Scientist: Which surface of the target, a bacterial EAL domain-containing protein, does this 63-residue minibinder cover? These are the sequences.

Target: MGNKQSIYTINLSSSSINDDRFIDFLYEQFALYSISPQCICFEITETVAIANLSKAKQFIQSLQRMGCRFALDDFGVGMSSFAYLKSLPVDYLKIDGSFIRNIVDNPVDSAIVTAMTQISNVMGIKTIAEFVENDAILERITALGIDFAQGYGIGMPRPLG

Starting binder: MKKYTFEEILEMAEEQSEPILIEEDENGGPVYYPVITLDVDTLDLLSGYINFVKQYRERYDNQ

Backbone model:
């Protein structure tokens, strides 16, 4: 039986980013429970990050120095520009499921996802497609060069063998 | 400080978690990782989740 390490994701709110004690507390918890920071991925939405860009940048850098990974969630939902992405040293970019769900049949959504993927690749950011619910979508996002897929339903993953 | 049990965290995480298809291995085959997700807005819940991660990993590592 192969041990596949789980990824433990923490969705954060703006309250966590603005709590100056969060980073030190997290460091203490990792030490207390002997948890490798590498297994933890933190996420905030684009909207939360843009509202406090300077704080978000400092926060992300602190997590990465501990060894944690960081994802920007719900990318593409707002009217944001890619300029802010240059300012945020994220490891992953999660493409919102509203674009992914219709990627096979909607040429506008397909073009948007293609652009997001190409820009992310140039910036060295790995992409995650959300709400990947069938093989046709999976084939299309794979062909576009998206790095990861999420969304085979709700619940724990099953071993594939 | 409020303490969360393993079962409380597990129930909350099961409502929010989805599996992820991970990149190809060195032989071109897909690699899948379980993804366990929790919304965390307090330090108490953060502590509970980190402790949950410890216990959950012990379960998988004791196979």
């Amino acid at each position: 039986m192969g041990n596949k390490q789980s990824i433990y994701t923490i969705n954060l709110s703006s309250s966590s980013i603005n709590d100056d004690r969060f980073i030190d507390f997290l460091y203490e918890q990792f030490a207390l429970y002997s948890i490798s920071p590498q297994c933890i991925c933190f996420e905030i939405t684009e909207t939360v990050a843009i509202a406090n860009l300077s704080k978000a940048k400092q926060f992300i850098q602190s997590l990465q120095r501990m060894g944690c990974r960081f994802a920007l969630d719900d990318f593409g939902v707002g009217m944001s520009s890619f300029a802010y992405l240059k300012s945020l040293p994220v490891d992953y970019l999660k493409i919102d499921g509203s674009f992914i769900r219709n990627i096979v049949d909607n040429p506008v959504d397909s073009a948007i996802v293609t652009a997001m993927t190409q820009i992310s690749n140039v910036m060295g950011i790995k992409t995650i497609a959300e709400f990947v619910e069938n093989d046709a979508i999976l084939e299309r996002i794979t062909a576009l060069g998206i790095d990861f897929a999420q969304g085979y339903g709700i619940g724990m993953p099953r071993p594939l063998g | 400080m409020k303490k969360y049990t393993f079962e409380e965290i597990l129930e909350m995480a099961e409502e929010q978690s989805e599996p992820i298809l991970i990149e190809e291995d060195e032989n071109g085959g897909p690699v899948y990782y379980p993804v366990i997700t929790l919304d965390v807005d307090t330090l108490d819940l953060l502590s509970g989740y980190i402790n949950f991660v410890k216990q959950y990993r012990e379960r998988y590592d004791n196979q």

Colleague: The binder's second strand pairs with the target strand from Ile7 to Asn11. Its second helix covers a greasy patch including target Phe22, Phe25 and Phe30, while its first strand and following loop reach target Phe148 and Gln150. All structures here are modelled, so every binding effect is a prediction.

Scientist: Tell me plainly whether p.Glu15Val + p.Ile36Val + p.Thr37Gln + p.Val53Met helps or harms binding.

Colleague: It harms predicted binding greatly, leaving no reliable pose. In the starting design, binder Ile36 and Thr37 lie along the paired target strand, helix residue Val53 fits against target Tyr8, Ile35 and Ile40, and Glu15 has no stable partner. Longer side chains might crowd the interface, but no single replacement can be blamed.

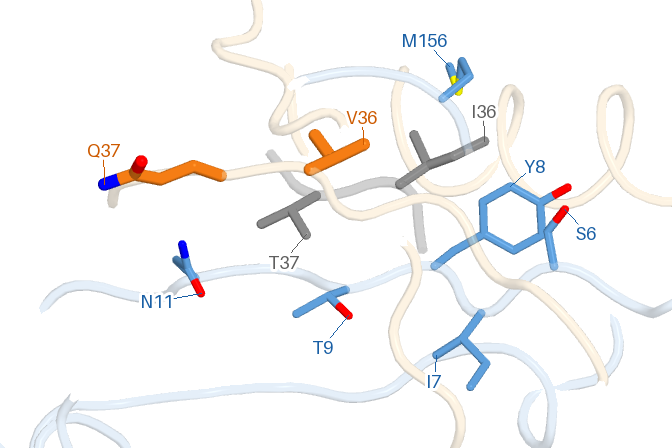
Replacements p.Ile36Val and p.Thr37Gln, overlaid on the earlier pose near target Tyr8 and Thr9, with old side chains gray, new ones orange and target residues blue. The close-ups each come from a single predicted structure, whose polar contacts are dashed; some don't hold up in repeat predictions, and the text doesn't count them.

Scientist: Is binding enhanced by p.Leu10Val + p.Ile22Val + p.Thr37His + p.Tyr49Glu?

Colleague: No, it is predicted to be sharply diminished, with no trustworthy placement. Binder Tyr49 normally covers target Tyr8 and Ile10, and burying a charged glutamate there could be costly. However, the binder residues touching target Phe148 and Thr9 change too.

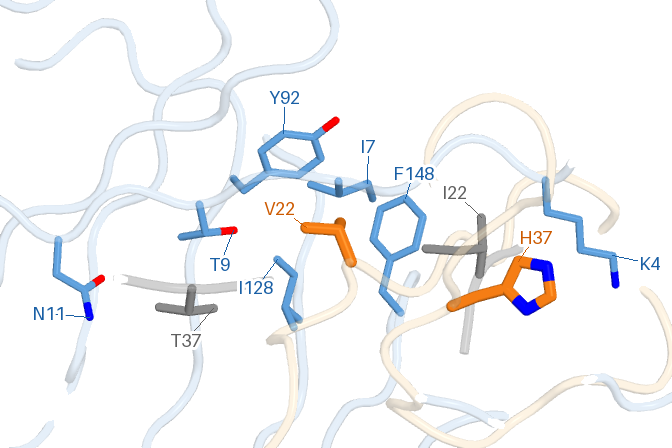
Replacements p.Ile22Val and p.Thr37His, overlaid on the earlier pose near target Phe148 and Thr9.

Scientist: Evaluate p.Glu18Gly + p.Pro34Tyr + p.Ile36Leu + p.Asp39His against the starting design.

Colleague: It probably underperforms. Binder Leu36 preserves the strand pairing, Tyr34 extends it to target Gln5, and His39 still hydrogen-bonds to target Asn11. Binder Gly18, though, loses target Gln150, and glycine's flexibility may loosen the first strand.

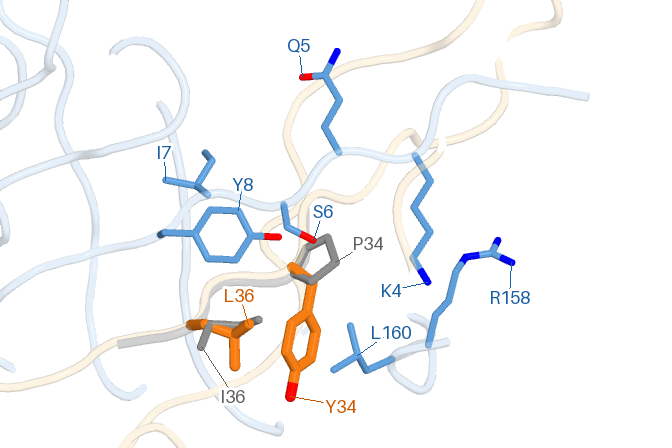
Replacements p.Pro34Tyr and p.Ile36Leu beside target Gln5 through Tyr8.

Scientist: Does p.Ile22Leu reduce the binder's hold?

Colleague: No, the predicted hold is about the same. This loop residue leaves target Phe148 for Arg158, Pro159 and Leu160, apparently exchanging one resting place for a comparable one.

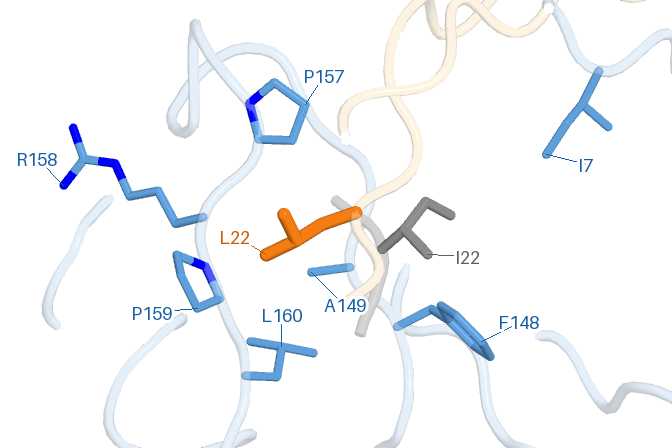
Replacement p.Ile22Leu with target Phe148, Arg158, Pro159 and Leu160.

Scientist: Does p.Ile20Leu + p.Leu21Ile + p.Pro34Arg + p.Leu43Lys help or harm?

Colleague: Neither, really, in the prediction. Binder Arg34 adds hydrogen bonds to target Gln5 and Ser6, and Lys43 trades target Phe22 for a salt bridge with target Asp19. Binder positions 20 and 21 now only graze the target, so gains and losses may cancel. The starting design remains the current lead.

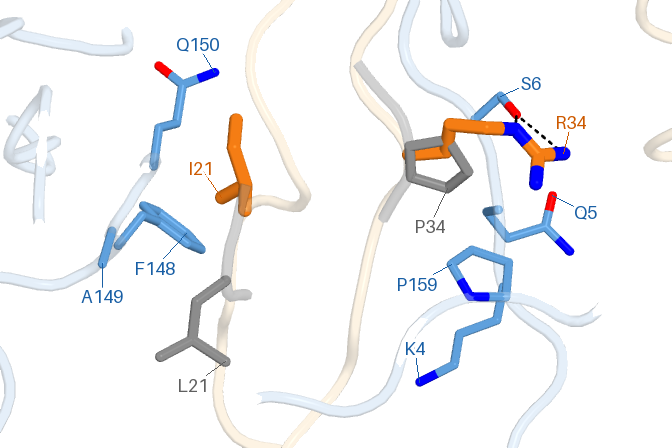
Replacements p.Pro34Arg and p.Leu21Ile near target Gln5, Ser6, Phe148 and Ala149.

Scientist: Does p.Pro19Leu enhance binding?

Colleague: Yes, predicted binding is enhanced, and this becomes the current lead. This first-strand residue shifts from target Tyr152 to Gly155, while binder Leu10 and Glu14 reach target Leu160. Proline lacks an amide hydrogen and restricts the backbone, so removing it may let the strand settle better.

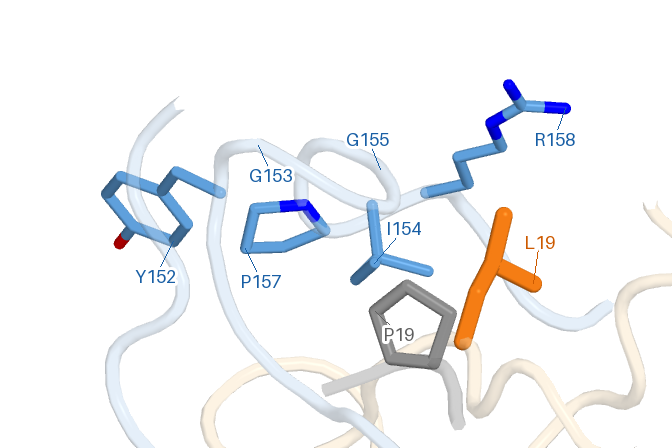
Replacement p.Pro19Leu near target Tyr152 and Gly155.

Scientist: How does p.Asp41Ala + p.Asn51Glu compare with the current lead?

Colleague: It probably underperforms by a wide margin. Binder loop residue 41 loses its faint contact with target Ser13, Ser15 and Ser16, while binder Glu51 gains a hydrogen bond to target Tyr33. Binder Glu14 and Ser17 also release target Leu160. The local changes hardly explain so large a drop.

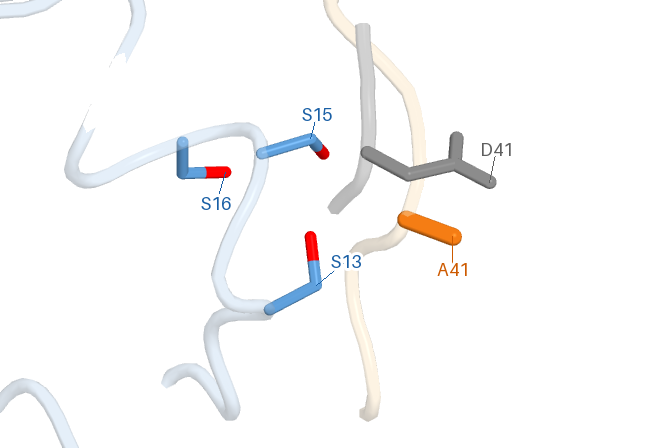
Replacement p.Asp41Ala beside target Ser13, Ser15 and Ser16.

Scientist: Does p.Val35Ser loosen the hold?

Colleague: Yes, the modelled hold is reduced. Binder Val35, in the pairing strand, rests against target Ile7, whereas serine merely brushes it. The same Leu160 contacts on the target disappear. Valine's branched, nonpolar side chain probably suits both the strand shape and that oily neighbour.

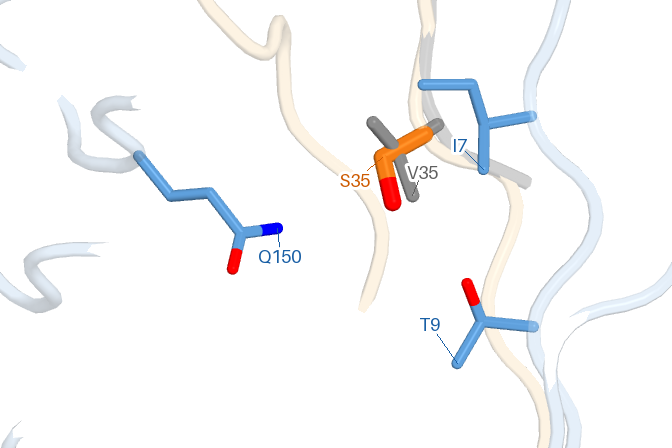
Replacement p.Val35Ser near target Ile7, Thr9 and Gln150.

Scientist: Is p.Glu14Trp + p.Leu21His + p.Ile22Val + p.Asp61Thr helpful or harmful?

Colleague: Very harmful in the prediction, with no dependable pose. In the current lead, binder Leu21 nestles against target Leu138 and Ile154, a greasy setting that may disfavor histidine. Binder Ile22 touches target Phe148, Glu14 bonds to target Leu160, and Asp61 bonds to target Ser6 and Tyr8, so several anchors change together.

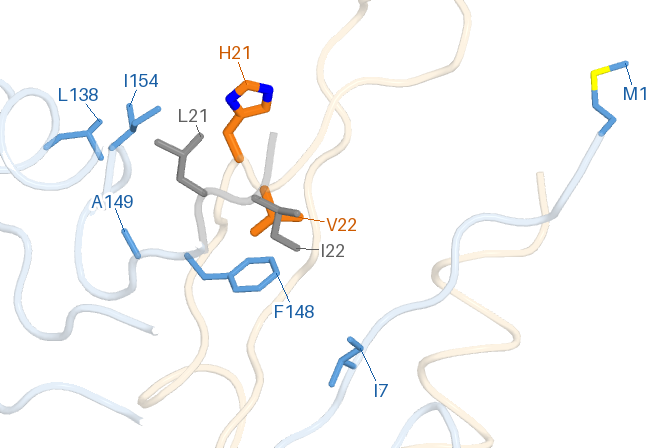
Replacements p.Leu21His and p.Ile22Val near target Leu138, Phe148 and Ile154.

Scientist: Is binding improved by p.Arg57Lys?

Colleague: No, predicted binding is essentially unaltered. This helix position keeps target Tyr8 but loses Cys39, and the binder gives up contacts with target Leu160 and Gly161. Another long, positive side chain seems sufficient.

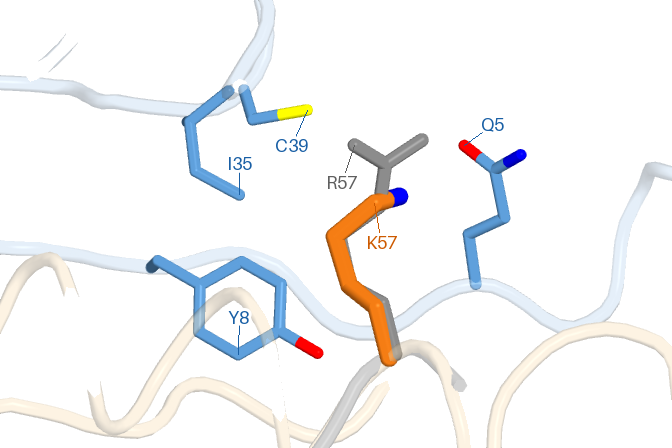
Replacement p.Arg57Lys beside target Tyr8 and Cys39.

Scientist: Evaluate p.Ile20Val + p.Val40Ile + p.Asp41Leu + p.Tyr49Phe against the current lead.

Colleague: It probably underperforms. The shorter binder Val20 loses target Phe148, and Ile40 loses a hydrogen bond to target Ser16. Binder Leu41 only skims target Ser13. Binder Phe49 still covers target Tyr8 and Ile10 but has no hydroxyl for the Thr9 backbone. Which loss matters is unresolved.

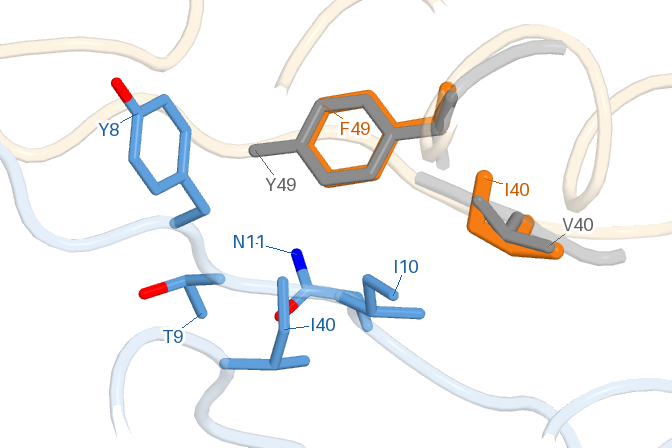
Replacements p.Val40Ile and p.Tyr49Phe along target Tyr8 through Asn11.

Scientist: Does p.Leu21Val + p.Asp39Ser + p.Ser47Thr + p.Arg57Glu weaken the hold?

Colleague: Yes, the predicted hold is greatly reduced. Binder Val21 keeps its backbone pairing but exchanges target Leu138 and Ile154 for Phe148. Hydrogen bonds to target Asn11 and Gln29 vanish, and binder Glu57 scarcely reaches target Tyr8. Losses across the interface probably add up.

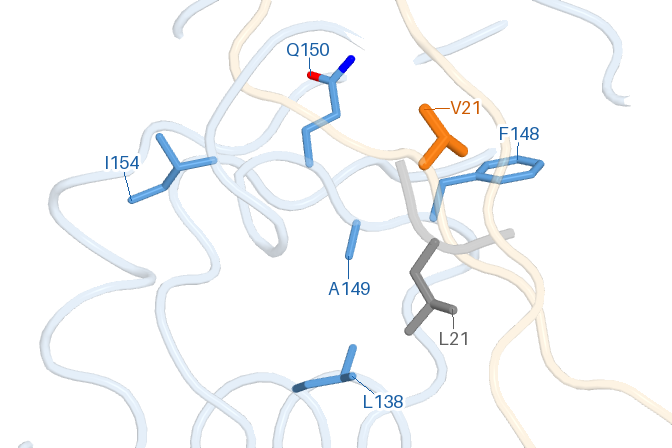
Replacement p.Leu21Val among target Leu138, Phe148, Ala149 and Ile154.

Scientist: Tell me whether p.Glu15Tyr + p.Pro34Arg helps or harms.

Colleague: It helps predicted binding, and both replacements enter the current lead. Binder Arg34 supplies an amide hydrogen that proline lacks, pairs with target Gln5 and bonds to Ser6. Binder Tyr15 only grazes target Met156, but Leu19 now pairs with target Ala149 and meets Leu138, while Leu10 and Glu14 leave target Leu160. Either replacement could drive the gain.

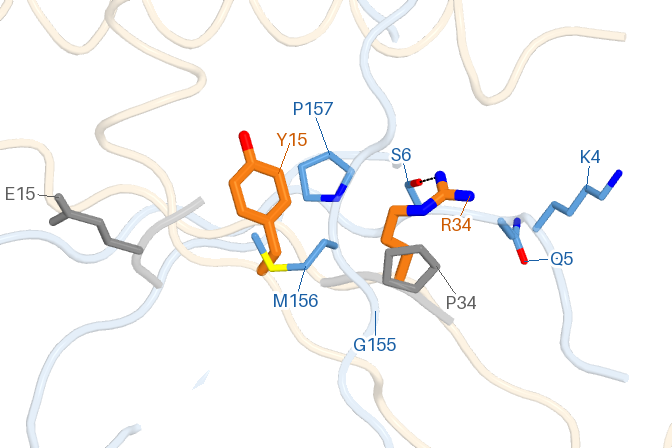
Replacements p.Pro34Arg and p.Glu15Tyr near target Gln5, Ser6 and Met156.

Scientist: Does p.Ile20Asn + p.Tyr49Phe + p.Ile50Leu + p.Val53Ile enhance binding?

Colleague: Yes, modelled binding is enhanced, and all four are carried forward. Binder Asn20 keeps target Phe148. On the helix, Phe49 keeps target Tyr8 and Ile10 without the Thr9 bond, Leu50 releases target Leu26, and Ile53 trades target Ile40 for Ile35. The nonpolar face may fit better, though the contacts show no obvious gain. Phe49 also appears in a weaker candidate, so it cannot take the credit.

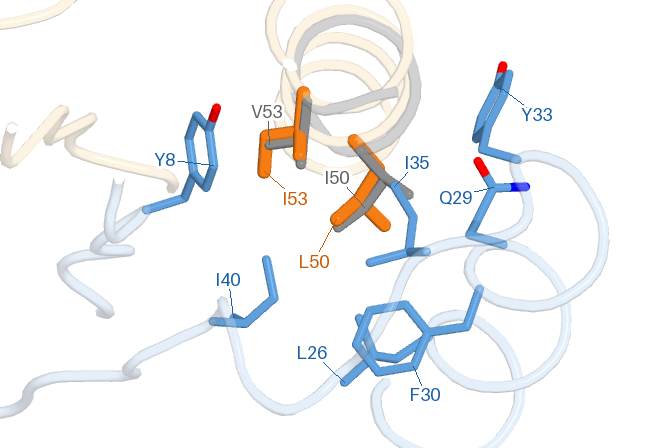
Replacements p.Ile50Leu and p.Val53Ile against target Tyr8, Phe30, Tyr33 and Ile35.

Scientist: How does p.Glu18Arg + p.Leu50Gln + p.Asp61His + p.Gln63Leu measure up to the current lead?

Colleague: It probably falls far short, with no credible pose. Polar glutamine replaces binder Leu50, which lies against target Phe30, Tyr33 and Ile35. Binder Glu18, bonded to target Gln150, reverses charge, and Asp61 loses the carboxylate suited to target Ser6 and Tyr8. Any of these could contribute.

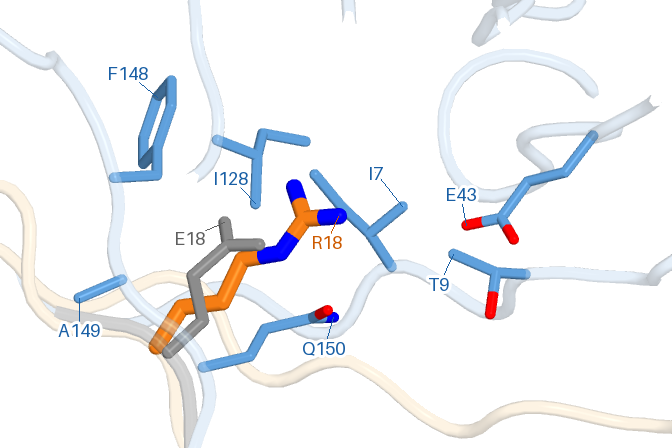
Replacement p.Glu18Arg near target Phe148 and Gln150.

Scientist: Is the hold reduced by p.Ile36Pro + p.Leu38Gly + p.Asp41Asn + p.Arg57His?

Colleague: Yes, the predicted hold drops steeply, and the binder has no convincing placement. Binder Ile36 and Leu38 normally make backbone hydrogen bonds with target Ile7, Thr9 and Asn11. Proline removes a donor and glycine adds flexibility, so broken pairing is plausible, although the other two replacements may contribute.

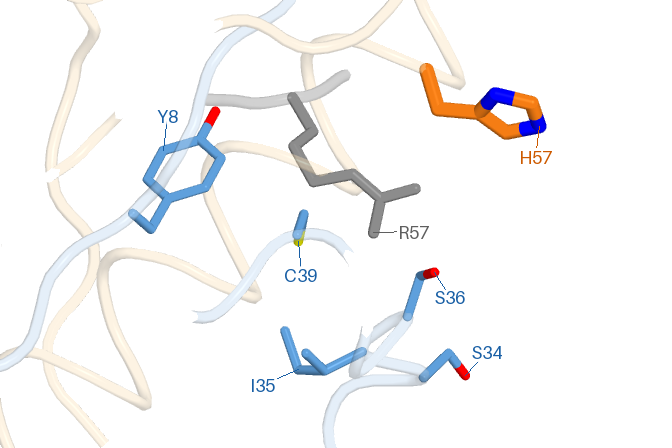
Replacement p.Arg57His, overlaid on the earlier pose near target Tyr8 and Cys39.

Scientist: Does p.Glu18Asp + p.Tyr33Gln + p.Leu43Gln + p.Asn51His help or harm?

Colleague: Neither, by the prediction. Binder Asp18 still bonds to target Gln150, and Gln33 exchanges target Phe148 for a bond to the Gln5 backbone. Binder Gln43 keeps target Phe25 but loses Phe22, while His51 stays on target Tyr33. These positions appear to tolerate polar side chains.

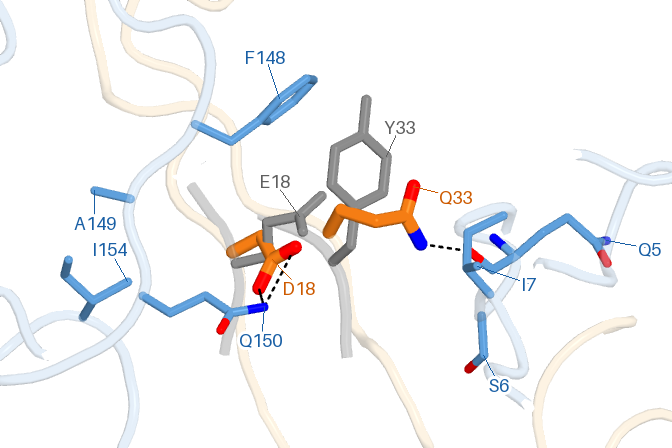
Replacements p.Glu18Asp and p.Tyr33Gln near target Gln5, Ile7, Phe148 and Gln150.

Scientist: Is binding strengthened by p.Gln16Thr + p.Arg34Pro?

Colleague: No, it is predicted to be essentially unchanged. Binder Thr16 moves its hydrogen bond from target Gln150 to the Gly151 backbone. Binder Pro34 loses the bonds to target Gln5 and Ser6 but still pairs with Ile7. Arginine therefore looks dispensable, unless threonine compensates.

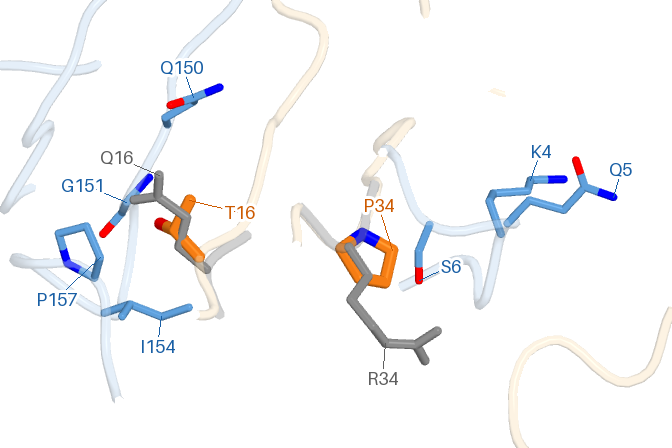
Replacements p.Arg34Pro and p.Gln16Thr near target Gln5, Ser6, Gln150 and Gly151.

Scientist: Evaluate p.Asp25Leu + p.Val40Phe against the current lead.

Colleague: It probably underperforms. Binder Leu25 settles against target Gly2, while Phe40 keeps its backbone pairing with target Asn11 but leaves Ile10 for Leu12 and Phe22. The ring may be too bulky for valine's niche, though the leucine could also be responsible.

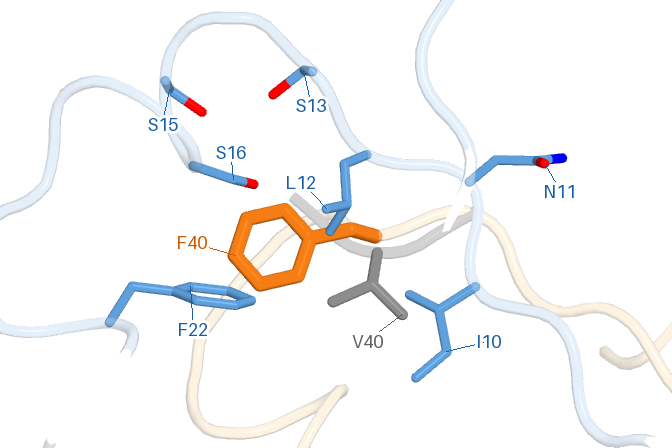
Replacement p.Val40Phe among target Ile10, Asn11, Leu12 and Phe22.

Scientist: Which design comes out best overall?

Colleague: The one carrying p.Glu15Tyr + p.Pro19Leu + p.Ile20Asn + p.Pro34Arg + p.Tyr49Phe + p.Ile50Leu + p.Val53Ile. It is predicted to bind far better than the start, with a confidently modelled interface.

Final binder: MKKYTFEEILEMAEYQSELNLIEEDENGGPVYYRVITLDVDTLDLLSGFLNFIKQYRERYDNQ

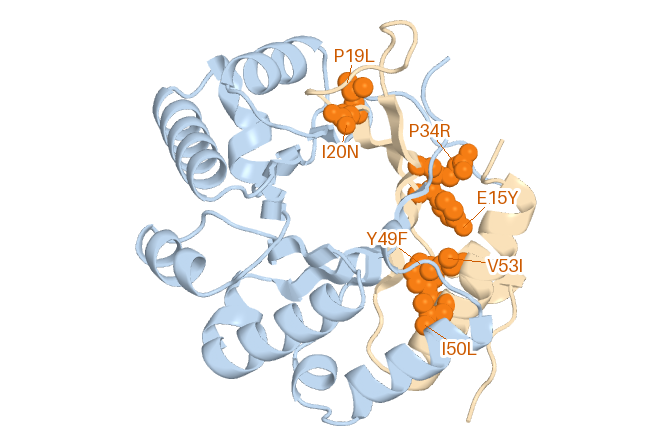
The final complex, with the target pale blue, the binder pale orange and side chains that differ from the start as orange spheres.

Scientist: So what does this target want from a binder?

Colleague: The predictions favor unbroken backbone pairing from binder positions 34 to 40 along target Ile7 to Asn11, with valine at 35 and 40. They favor a nonpolar helix face: binder Leu46 against target Phe22 and Phe25, an aromatic ring at 49 over target Tyr8 and Ile10, and Leu50 and Ile53 around target Ile35. Binder position 57 suits a long, positive side chain beside target Tyr8.

On the other flank, they favor binder Leu19 and Leu21 pairing with target Ala149 and Asp147 and covering nearby greasy residues, with an acidic side chain at 18 for target Gln150. Binder positions 33, 43 and 51 seem more forgiving.

They disfavor proline at binder position 19 and serine at 35, each tested alone. With less certainty, since those replacements come in groups, they argue against proline or glycine in the middle of the pairing strand, polar replacements at 21 and 50, glutamate at 49 or 57, larger side chains at 40, and giving up binder Asp41.